# Side-chain changes in a minibinder against a GntR family regulator

The site considered here, on a GntR family transcriptional regulator from Pseudomonadota, posed a problem of mixed chemistry. Its largely helical surface set aromatic and aliphatic side chains among charged and hydroxyl-bearing ones. Covering nonpolar groups is generally favorable, but removing water from their polar neighbors carries a cost unless new partners are supplied.

Target sequence: MAFSAEDKLVDQLADQIQHKIATGEYLPGQKLKQVALANTFQVSRTPVRQALSQLAARGIVDQSQTGAVVKSQSSKDVRDIYRVRSEVEGLAAQLAAQWITDHQLIELRRIHERFVQAVTDLNRLRADSPAGHAETSAYQAARKEWVTTNSEFHAIIFQASCNAYLQKIIADLELGSSRGVIASSALGMYKHRMEKNIAHHEAILAALEARDDMAARQAMSAHVVESGEFVAAWLENQAHARS

Starting minibinder, 75 residues: SSEAEIERLYWELLDAMEFYLQELFEQQKNYLRWKYSQEGGADAEERFRAALEEVRQHIERLRRRYRRRIDAIRQ

Here is the predicted structure of the unmutated complex.
């Protein structure tokens, strides 16, 4: 019982440091010194060392005697994560085909329509104003709509799987994947990705509407694999440019 | 080559940055929603909203940092 409070502190520190890594406050390759972390979080170095040990066990940092280095995601790491994600998220879509309600299907179709409209708006607004489009309120709203509807589309499907263990695993895997988010969004690849996502989302939704569980599994798995290949390919280009 | 290519790269990087930051926000919100749903308690929603506000503030700091680096491309 006495160690319960210490364990809570260590768990909270590990979560906070992981959050800063996932959000990019701590960058890949950055050295995190125990003394600096202790000062930042207003704690002694002992719970910091233990939190870094937890993060090392999670594969997020490489721990040393004086701190840790934030791990960079390799293209292999991305492919490994997305391969596991493709199987888990495919299973979630398969189960969703069995359990999704008619109400959820109507909601999902409406979310998909908003998603397609957001892509259309983004493409039009960018073409209308190639310089400065990203700073207009109309473009910012369309970007938010695209990201939000993409997230809502997947969330309804995972909820409709009716399996809390899958939802937990998916959330953990998505957080682990976010360390490469800059890679997947950079260098102008987002337009091609958006158009591909429309086709993937339509295939998934059509399979769910038909209650074809194997088609839903295959469509979701293909979608996740392709997403991982975009990120992995970008990381490979980055590694080549550095060498 | 030229100023036109630099201007195109500048706007593509800004666009990519803003998509990245929006995706990051959604991922962090989903994680925090799951995390605080597991803990329960009378103040779980309040704690979720406070944590989400911290994410928003952090994203704004990242935006400023990335924006400075992207603006330097024009110099």
């Amino acid at each position: 019982m006495a160690f319960s409070a210490e364990d809570k502190l260590v768990d909270q520190l590990a979560d906070q440091i992981q959050h800063k890594i996932a959000t990019g406050e701590y960058l890949p390759g950055q050295k995190l010194k125990q003394v600096a972390l202790a000062n930042t979080f207003q704690v002694s170095r002992t719970p910091v060392r233990q939190a870094l040990s937890q993060l090392a066990a999670r594969g997020i940092v490489d721990q040393s005697q004086t701190g840790a280095v934030v791990k960079s995601q390799s293209s292999k790491d991305v492919r490994d994560i997305y391969r596991v994600r493709s199987e888990v998220e495919g299973l979630a879509a398969q189960l969703a085909a069995q359990w999704i309600t008619d109400h959820q299907l109507i909601e999902l179709r409406r979310i998909h329509e908003r998603f397609v409209q957001a892509v259309t708006d983004l493409n039009r607004l960018r073409a209308d104003s190639p310089a400065g489009h990203a700073e207009t309120s109309a473009y910012q709203a369309a970007r938010k709509e695209w990201v939000t509807t993409n997230s809502e589309f997947h969330a309804i499907i995972f909820q409709a799987s009716c399996n809390a263990y899958l939802q937990k695993i998916i959330a953990d895997l998505e957080l682990g994947s976010s360390r490469g988010v800059i890679a997947s969004s950079a260098l102008g690849m987002y337009k091609h990705r958006m158009e591909k996502n429309i086709a993937h989302h339509e295939a998934i939704l059509a399979a769910l509407e038909a209650r074809d569980d194997m088609a839903a599994r295959q469509a979701m798995s293909a979608h996740v694999v392709e997403s991982g290949e975009f990120v992995a390919a970008w990381l490979e280009n980055q590694a080549h440019a550095r060498s | 080559s030229s100023e036109a290519e630099i201007e195109r790269l500048y706007w593509e990087l800004l666009d990519a940055m803003e998509f990245y930051l929006q995706e990051l926000f959604e991922q962090q919100k989903n994680y925090l929603r799951w995390k605080y749903s597991q803990e329960g308690g009378a103040d779980a929603e309040e704690r979720f909203r406070a944590a989400l506000e911290e994410v928003r503030q952090h994203i704004e700091r990242l935006r400023r940092r990335y924006r400075r680096r992207i603006d330097a491309i024009r110099q």

None of these binders was made or assayed, so all structures and binding effects are predictions. Each variant was built from the best design so far and compared with it, and every change was made in the binder.

## Glu7Gln and Glu23Ala

In the binder's first helix, Glu7 had no steady partner, while Glu23 lay against target Val147 and formed a salt bridge with target Arg193. The binder bearing Glu7Gln and Glu23Ala was predicted to hold the target about as well as the starting design, which was retained. Gln7 only grazed target Ala131, as Ala23 did Val147. The lost salt bridge was perhaps dispensable, or offset by a new one between binder Asp15 and target Arg143.

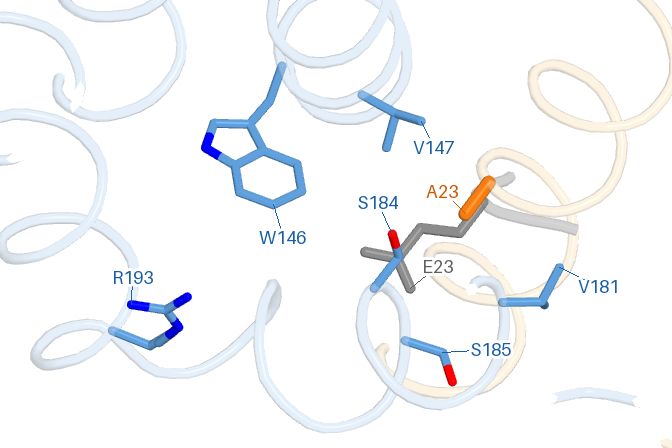
Glu23Ala near target Val147 and Arg193, with the old side chain gray, the new one orange and target residues blue. Here and below, any dashes link polar atoms that lie close in one sampled model; the text goes by what most predictions agree on, which may be fewer bonds.

## Gln22Tyr and Glu23Arg

Binder Gln22 rested on target Lys144 and Val147, next to Glu23 and its bridge to target Arg193. The Gln22Tyr and Glu23Arg variant was modelled as engaging the target far less strongly than the starting design did. It could not be placed reliably. Repulsion between arginines or crowding by tyrosine was plausible, but the two effects were not separated.

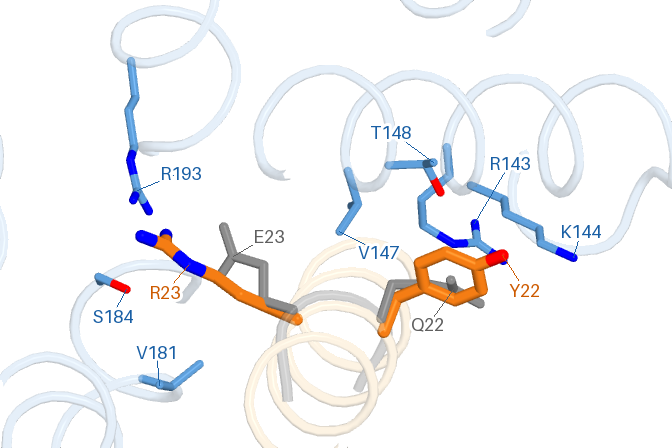
Gln22Tyr and Glu23Arg laid onto the earlier pose, near target Lys144, Val147 and Arg193.

## Glu26Lys

Binder Glu26 contacted target Val147 and Ser151. Judged against the starting design, Glu26Lys conferred greatly diminished predicted binding. No dependable arrangement emerged, although the result suggested that a long, positive side chain was a poor substitute for a carboxylate here.

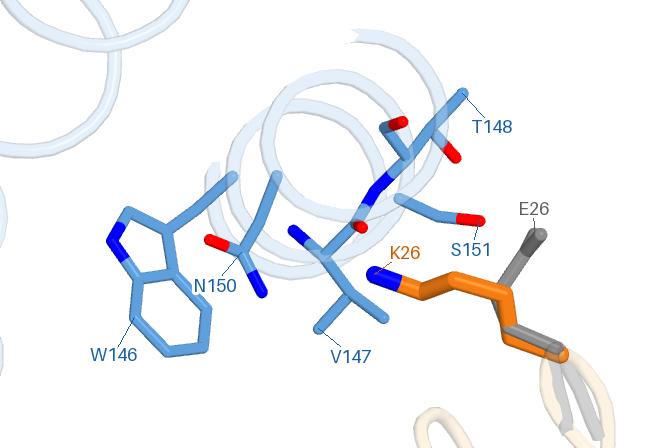
Glu26Lys superimposed on the earlier pose, beside target Val147, Thr148 and Ser151.

## Tyr20Phe

Binder Tyr20 lay on target Val181 and Ile182. The binder bearing Tyr20Phe was expected to stick about as well as the starting design, which stayed in place. Phenylalanine kept both contacts, implying that this aliphatic patch needed little from the hydroxyl.

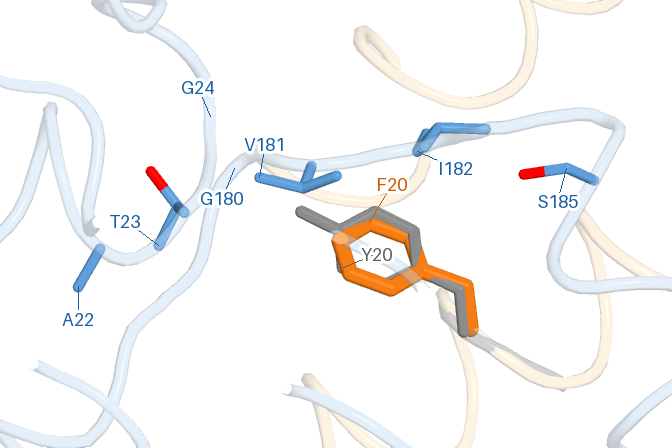
Tyr20Phe beside target Val181 and Ile182.

## Phe19Arg and His58Thr

Binder Phe19 sat among target Leu122, Tyr139, Arg143, Trp146, Tyr190 and Met194. On the binder's second helix, His58 hydrogen-bonded to target Thr23 and Glu25. The Phe19Arg and His58Thr variant was computed to engage the target much more weakly than the starting design did. Its position was uncertain. Burying a charge in largely nonpolar surroundings, losing the histidine's bonds, or both could have been responsible.

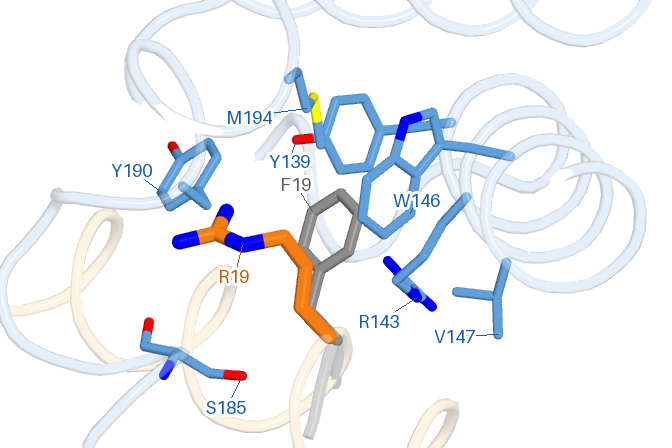
Phe19Arg laid onto the earlier pose, among target Tyr139, Arg143, Trp146 and Tyr190.

## Glu12Ser and Ala16Trp

In the first helix, binder Glu12 made no lasting contact, and Ala16 touched target Ala186. Relative to the starting design, Glu12Ser with Ala16Trp conferred diminished predicted binding. The complex was poorly defined. An indole may have been too large for the space beside alanine, though an effect of serine could not be excluded.

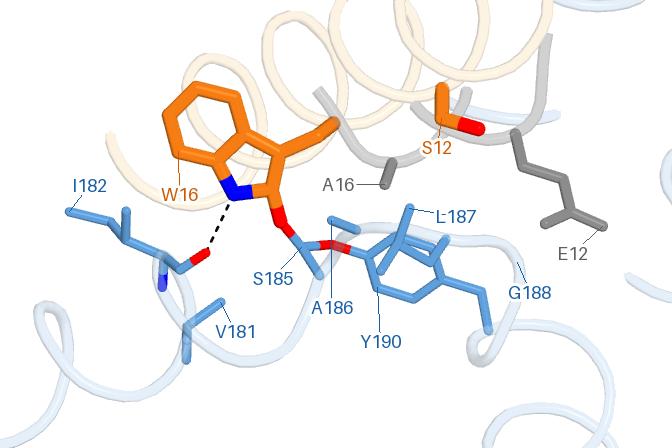
Glu12Ser and Ala16Trp, with target Ser185, Ala186 and Tyr190.

## Phe19Trp

This change enlarged binder Phe19 within the pocket that included target Tyr139, Trp146 and Met194. The binder bearing Phe19Trp was predicted to stick far worse than the starting design. No trustworthy contacts could be assigned. Since tryptophan is also aromatic, the pocket appeared to select for size and shape.

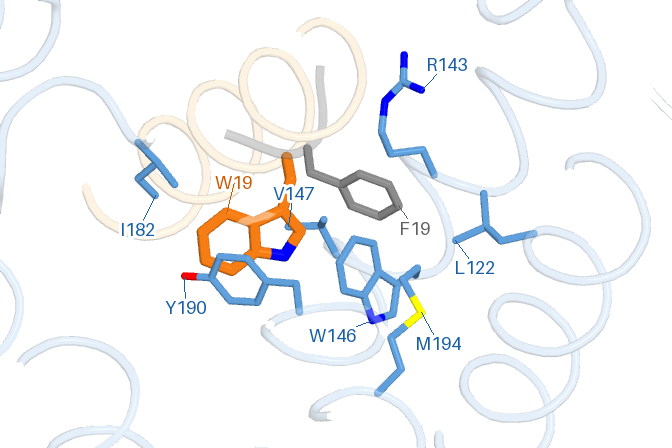
Phe19Trp among target Leu122, Arg143, Trp146 and Met194.

## Phe19Tyr and Arg61Tyr

Binder Phe19 occupied that same pocket, while Arg61, on the second helix, formed a salt bridge with target Glu25. The Phe19Tyr and Arg61Tyr variant was modelled as engaging the target less strongly than the starting design did. Its placement remained unresolved, leaving a buried hydroxyl and a lost ion pair as possible causes.

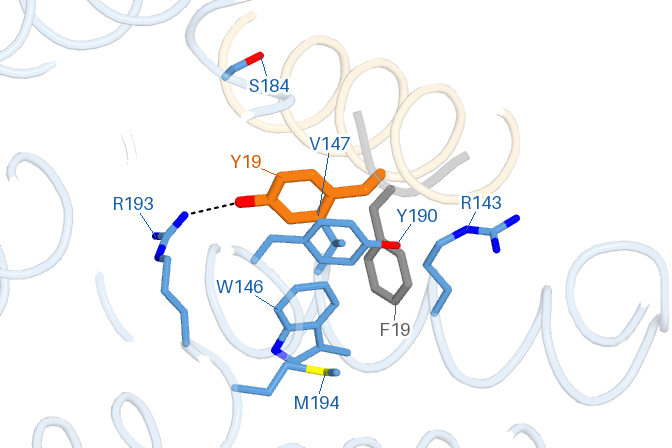
Phe19Tyr near target Arg143, Trp146 and Tyr190.

## Tyr20Phe and Glu23Phe

Binder Tyr20 covered target Val181 and Ile182, and binder Glu23 met target Val147 and Arg193. Judged against the starting design, Tyr20Phe with Glu23Phe conferred improved predicted binding, and this variant became the best design so far.

Phe20 kept its partners, Phe23 settled against target Trp146 and Val147, and binder Gln27 gained a hydrogen bond to the backbone of target Glu174. Binder Asp15 also paired with target Arg143. Because Tyr20Phe alone had been about neutral, the gain probably came from Phe23, whose ring could cover nonpolar surface without the cost of dehydrating a carboxylate. Cooperation between the two changes remained possible.

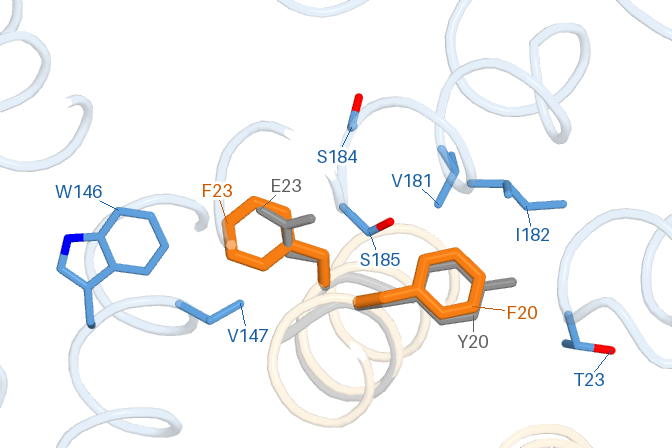
Tyr20Phe and Glu23Phe beside target Trp146, Val147, Val181 and Ile182.

## Leu14His and Glu26Thr

In the updated binder, Leu14 touched target Glu135, while Glu26 lay against target Val147 and Ser151 and hydrogen-bonded to Thr148. The binder bearing Leu14His and Glu26Thr was expected to hold the target far less well than the best design so far. No clear binding mode was found. Losing the carboxylate would fit the Glu26Lys result, but the histidine might also have contributed.

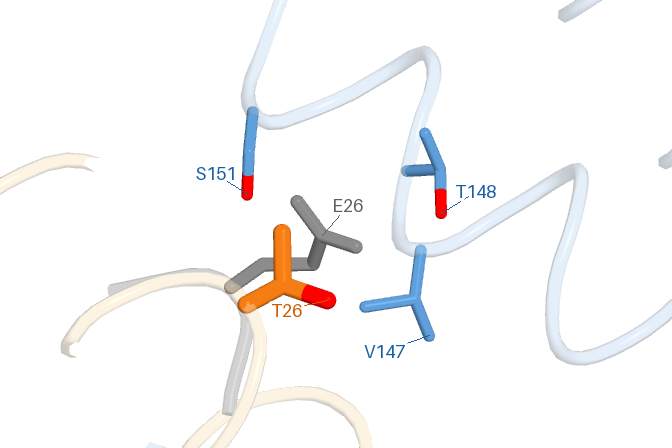
Glu26Thr near target Val147, Thr148 and Ser151.

## Glu18Ile

Glu18, in the binder's first helix, lay along target Arg143 and formed a salt bridge with it. The Glu18Ile variant was predicted to engage the target far less strongly than the best design so far did. Its geometry was unreliable, but the likely difficulty was that a branched hydrocarbon offered no countercharge to the arginine.

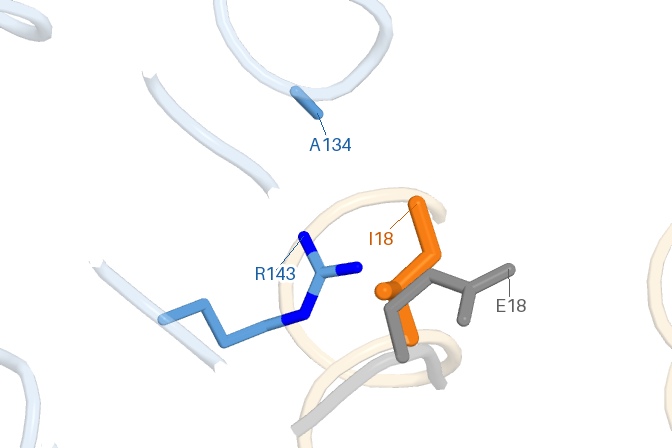
Glu18Ile beside target Ala134 and Arg143.

## Phe19Tyr and Arg65Phe

Binder Phe19 now contacted target Leu122, Tyr139, Arg143, Trp146, Gly188 and Met194, whereas binder Arg65, on the second helix, only brushed target Glu25. Against the best design so far, Phe19Tyr with Arg65Phe conferred sharply reduced computed binding. The variant had no well-defined position. Tyrosine at 19 was common to two unfavorable variants, which cast suspicion on its hydroxyl without isolating it.

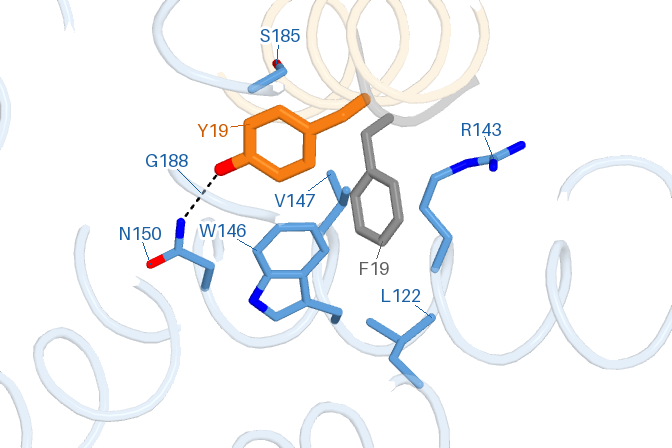
Phe19Tyr among target Leu122, Arg143, Trp146 and Gly188.

## Arg65Lys

This change kept the positive charge of binder Arg65, which had only a glancing contact with target Glu25. The binder bearing Arg65Lys was predicted to stick better than the best design so far, and the change was carried forward. Lys65 hydrogen-bonded to the backbone of target Glu25, while binder His58 lost its bond to that residue. The compact amine may have fitted this loop more readily than a broad guanidinium group.

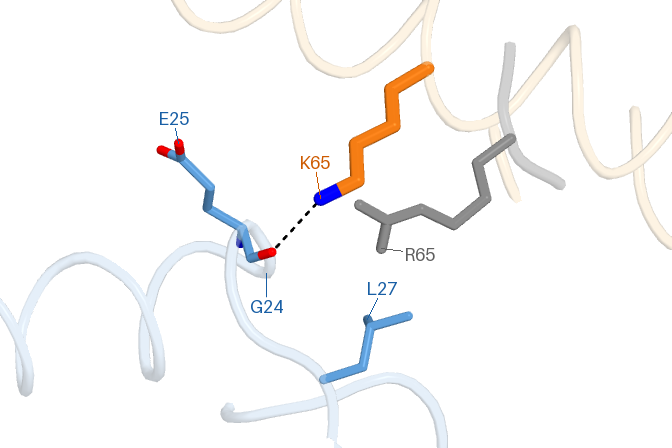
Arg65Lys beside target Gly24, Glu25 and Leu27.

## Glu18Asn

At this stage binder Glu18 rested against target Arg143 without a direct salt bridge. The Glu18Asn variant was modelled as engaging the target less strongly than the best design so far did. Asn18 still touched the arginine, but the salt bridge from binder Asp15 to it disappeared. Together with Glu18Ile, this suggested that glutamate helped sustain an acidic environment around target Arg143.

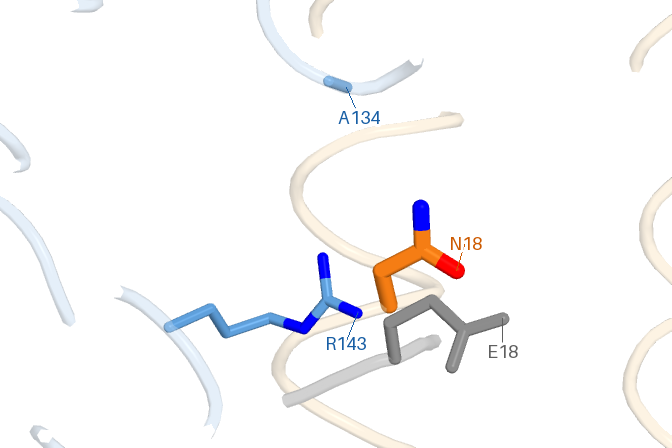
Glu18Asn near target Ala134 and Arg143.

## Gln22Leu

Binder Gln22 lay against target Lys144 and Val147. Judged against the best design so far, Gln22Leu conferred improved predicted binding and was kept. Leu22 retained both contacts and added target Arg143. Nearby, binder Phe19 and Phe23 reached target Ser185, and binder Ala16 met target Met189. Arginine and lysine carry their charges on hydrocarbon stems, which, with the valine, probably formed a surface better suited to leucine than to an amide.

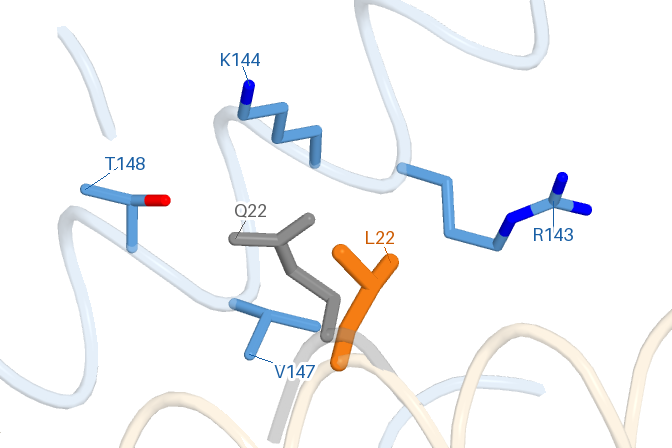
Gln22Leu beside target Arg143, Lys144 and Val147.

## Glu26Asp

Binder Glu26 now touched target Ser151 and hydrogen-bonded to it. The binder bearing Glu26Asp, with a side chain one methylene shorter, was predicted to stick worse than the best design so far, and was set aside. Asp26 kept the hydrogen bond but no longer packed against the serine. With charge conserved, the loss pointed to the reach of glutamate.

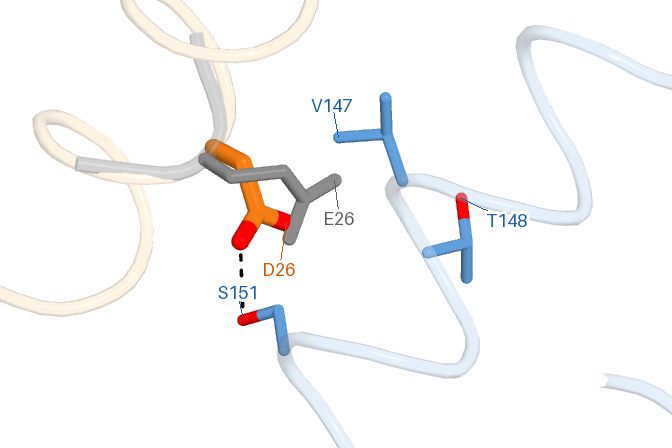
Glu26Asp near target Val147, Thr148 and Ser151.

## The resulting design

The best design overall combined Tyr20Phe, Gln22Leu, Glu23Phe and Arg65Lys. It was predicted to bind far better than the starting design, and its interface was modelled with confidence.

Final sequence: SSEAEIERLYWELLDAMEFFLLFLFEQQKNYLRWKYSQEGGADAEERFRAALEEVRQHIERLRRKYRRRIDAIRQ

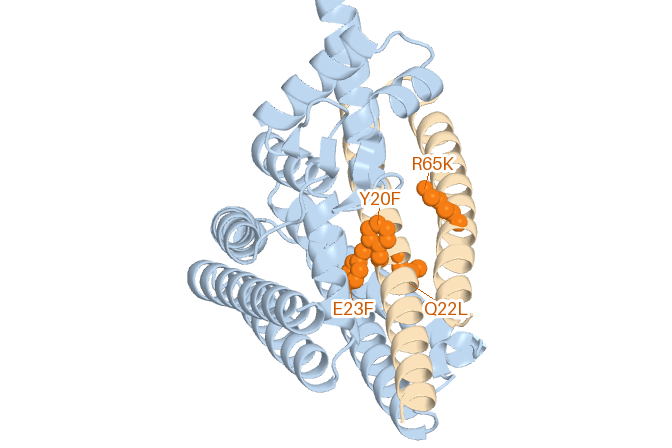
The final complex, with the target pale blue, the binder pale orange and side chains differing from the start as orange spheres.

## What the target asked of a binder

The predictions favored a nonpolar center on the binder's first helix. Phe19 lay against target Arg143, Trp146, Val147 and Met189, with binder Leu22 beside target Arg143 and Lys144, and binder Phe23 over target Trp146 and Val147. At binder position 20, either phenylalanine or tyrosine covered target Val181 and Ile182.

Around this center, they favored polar groups of particular charge and length: glutamate at binder position 18 beside target Arg143, glutamate at 26 reaching target Ser151, and lysine at 65 meeting the backbone of target Glu25. Binder Trp11, Asp15, Trp34 and His58 also made contacts, but their individual contributions were not examined.

The predictions argued most directly against enlarging binder Phe19 to tryptophan, neutralizing Glu18, and shortening Glu26 or reversing its charge. Arginine or tyrosine at 19, tryptophan at 16, tyrosine at 22 and arginine at 23 were also suspect, although each appeared only alongside another change. Added hydrophobicity was favored where it covered nonpolar target surface and left the acids at binder positions 18 and 26 intact.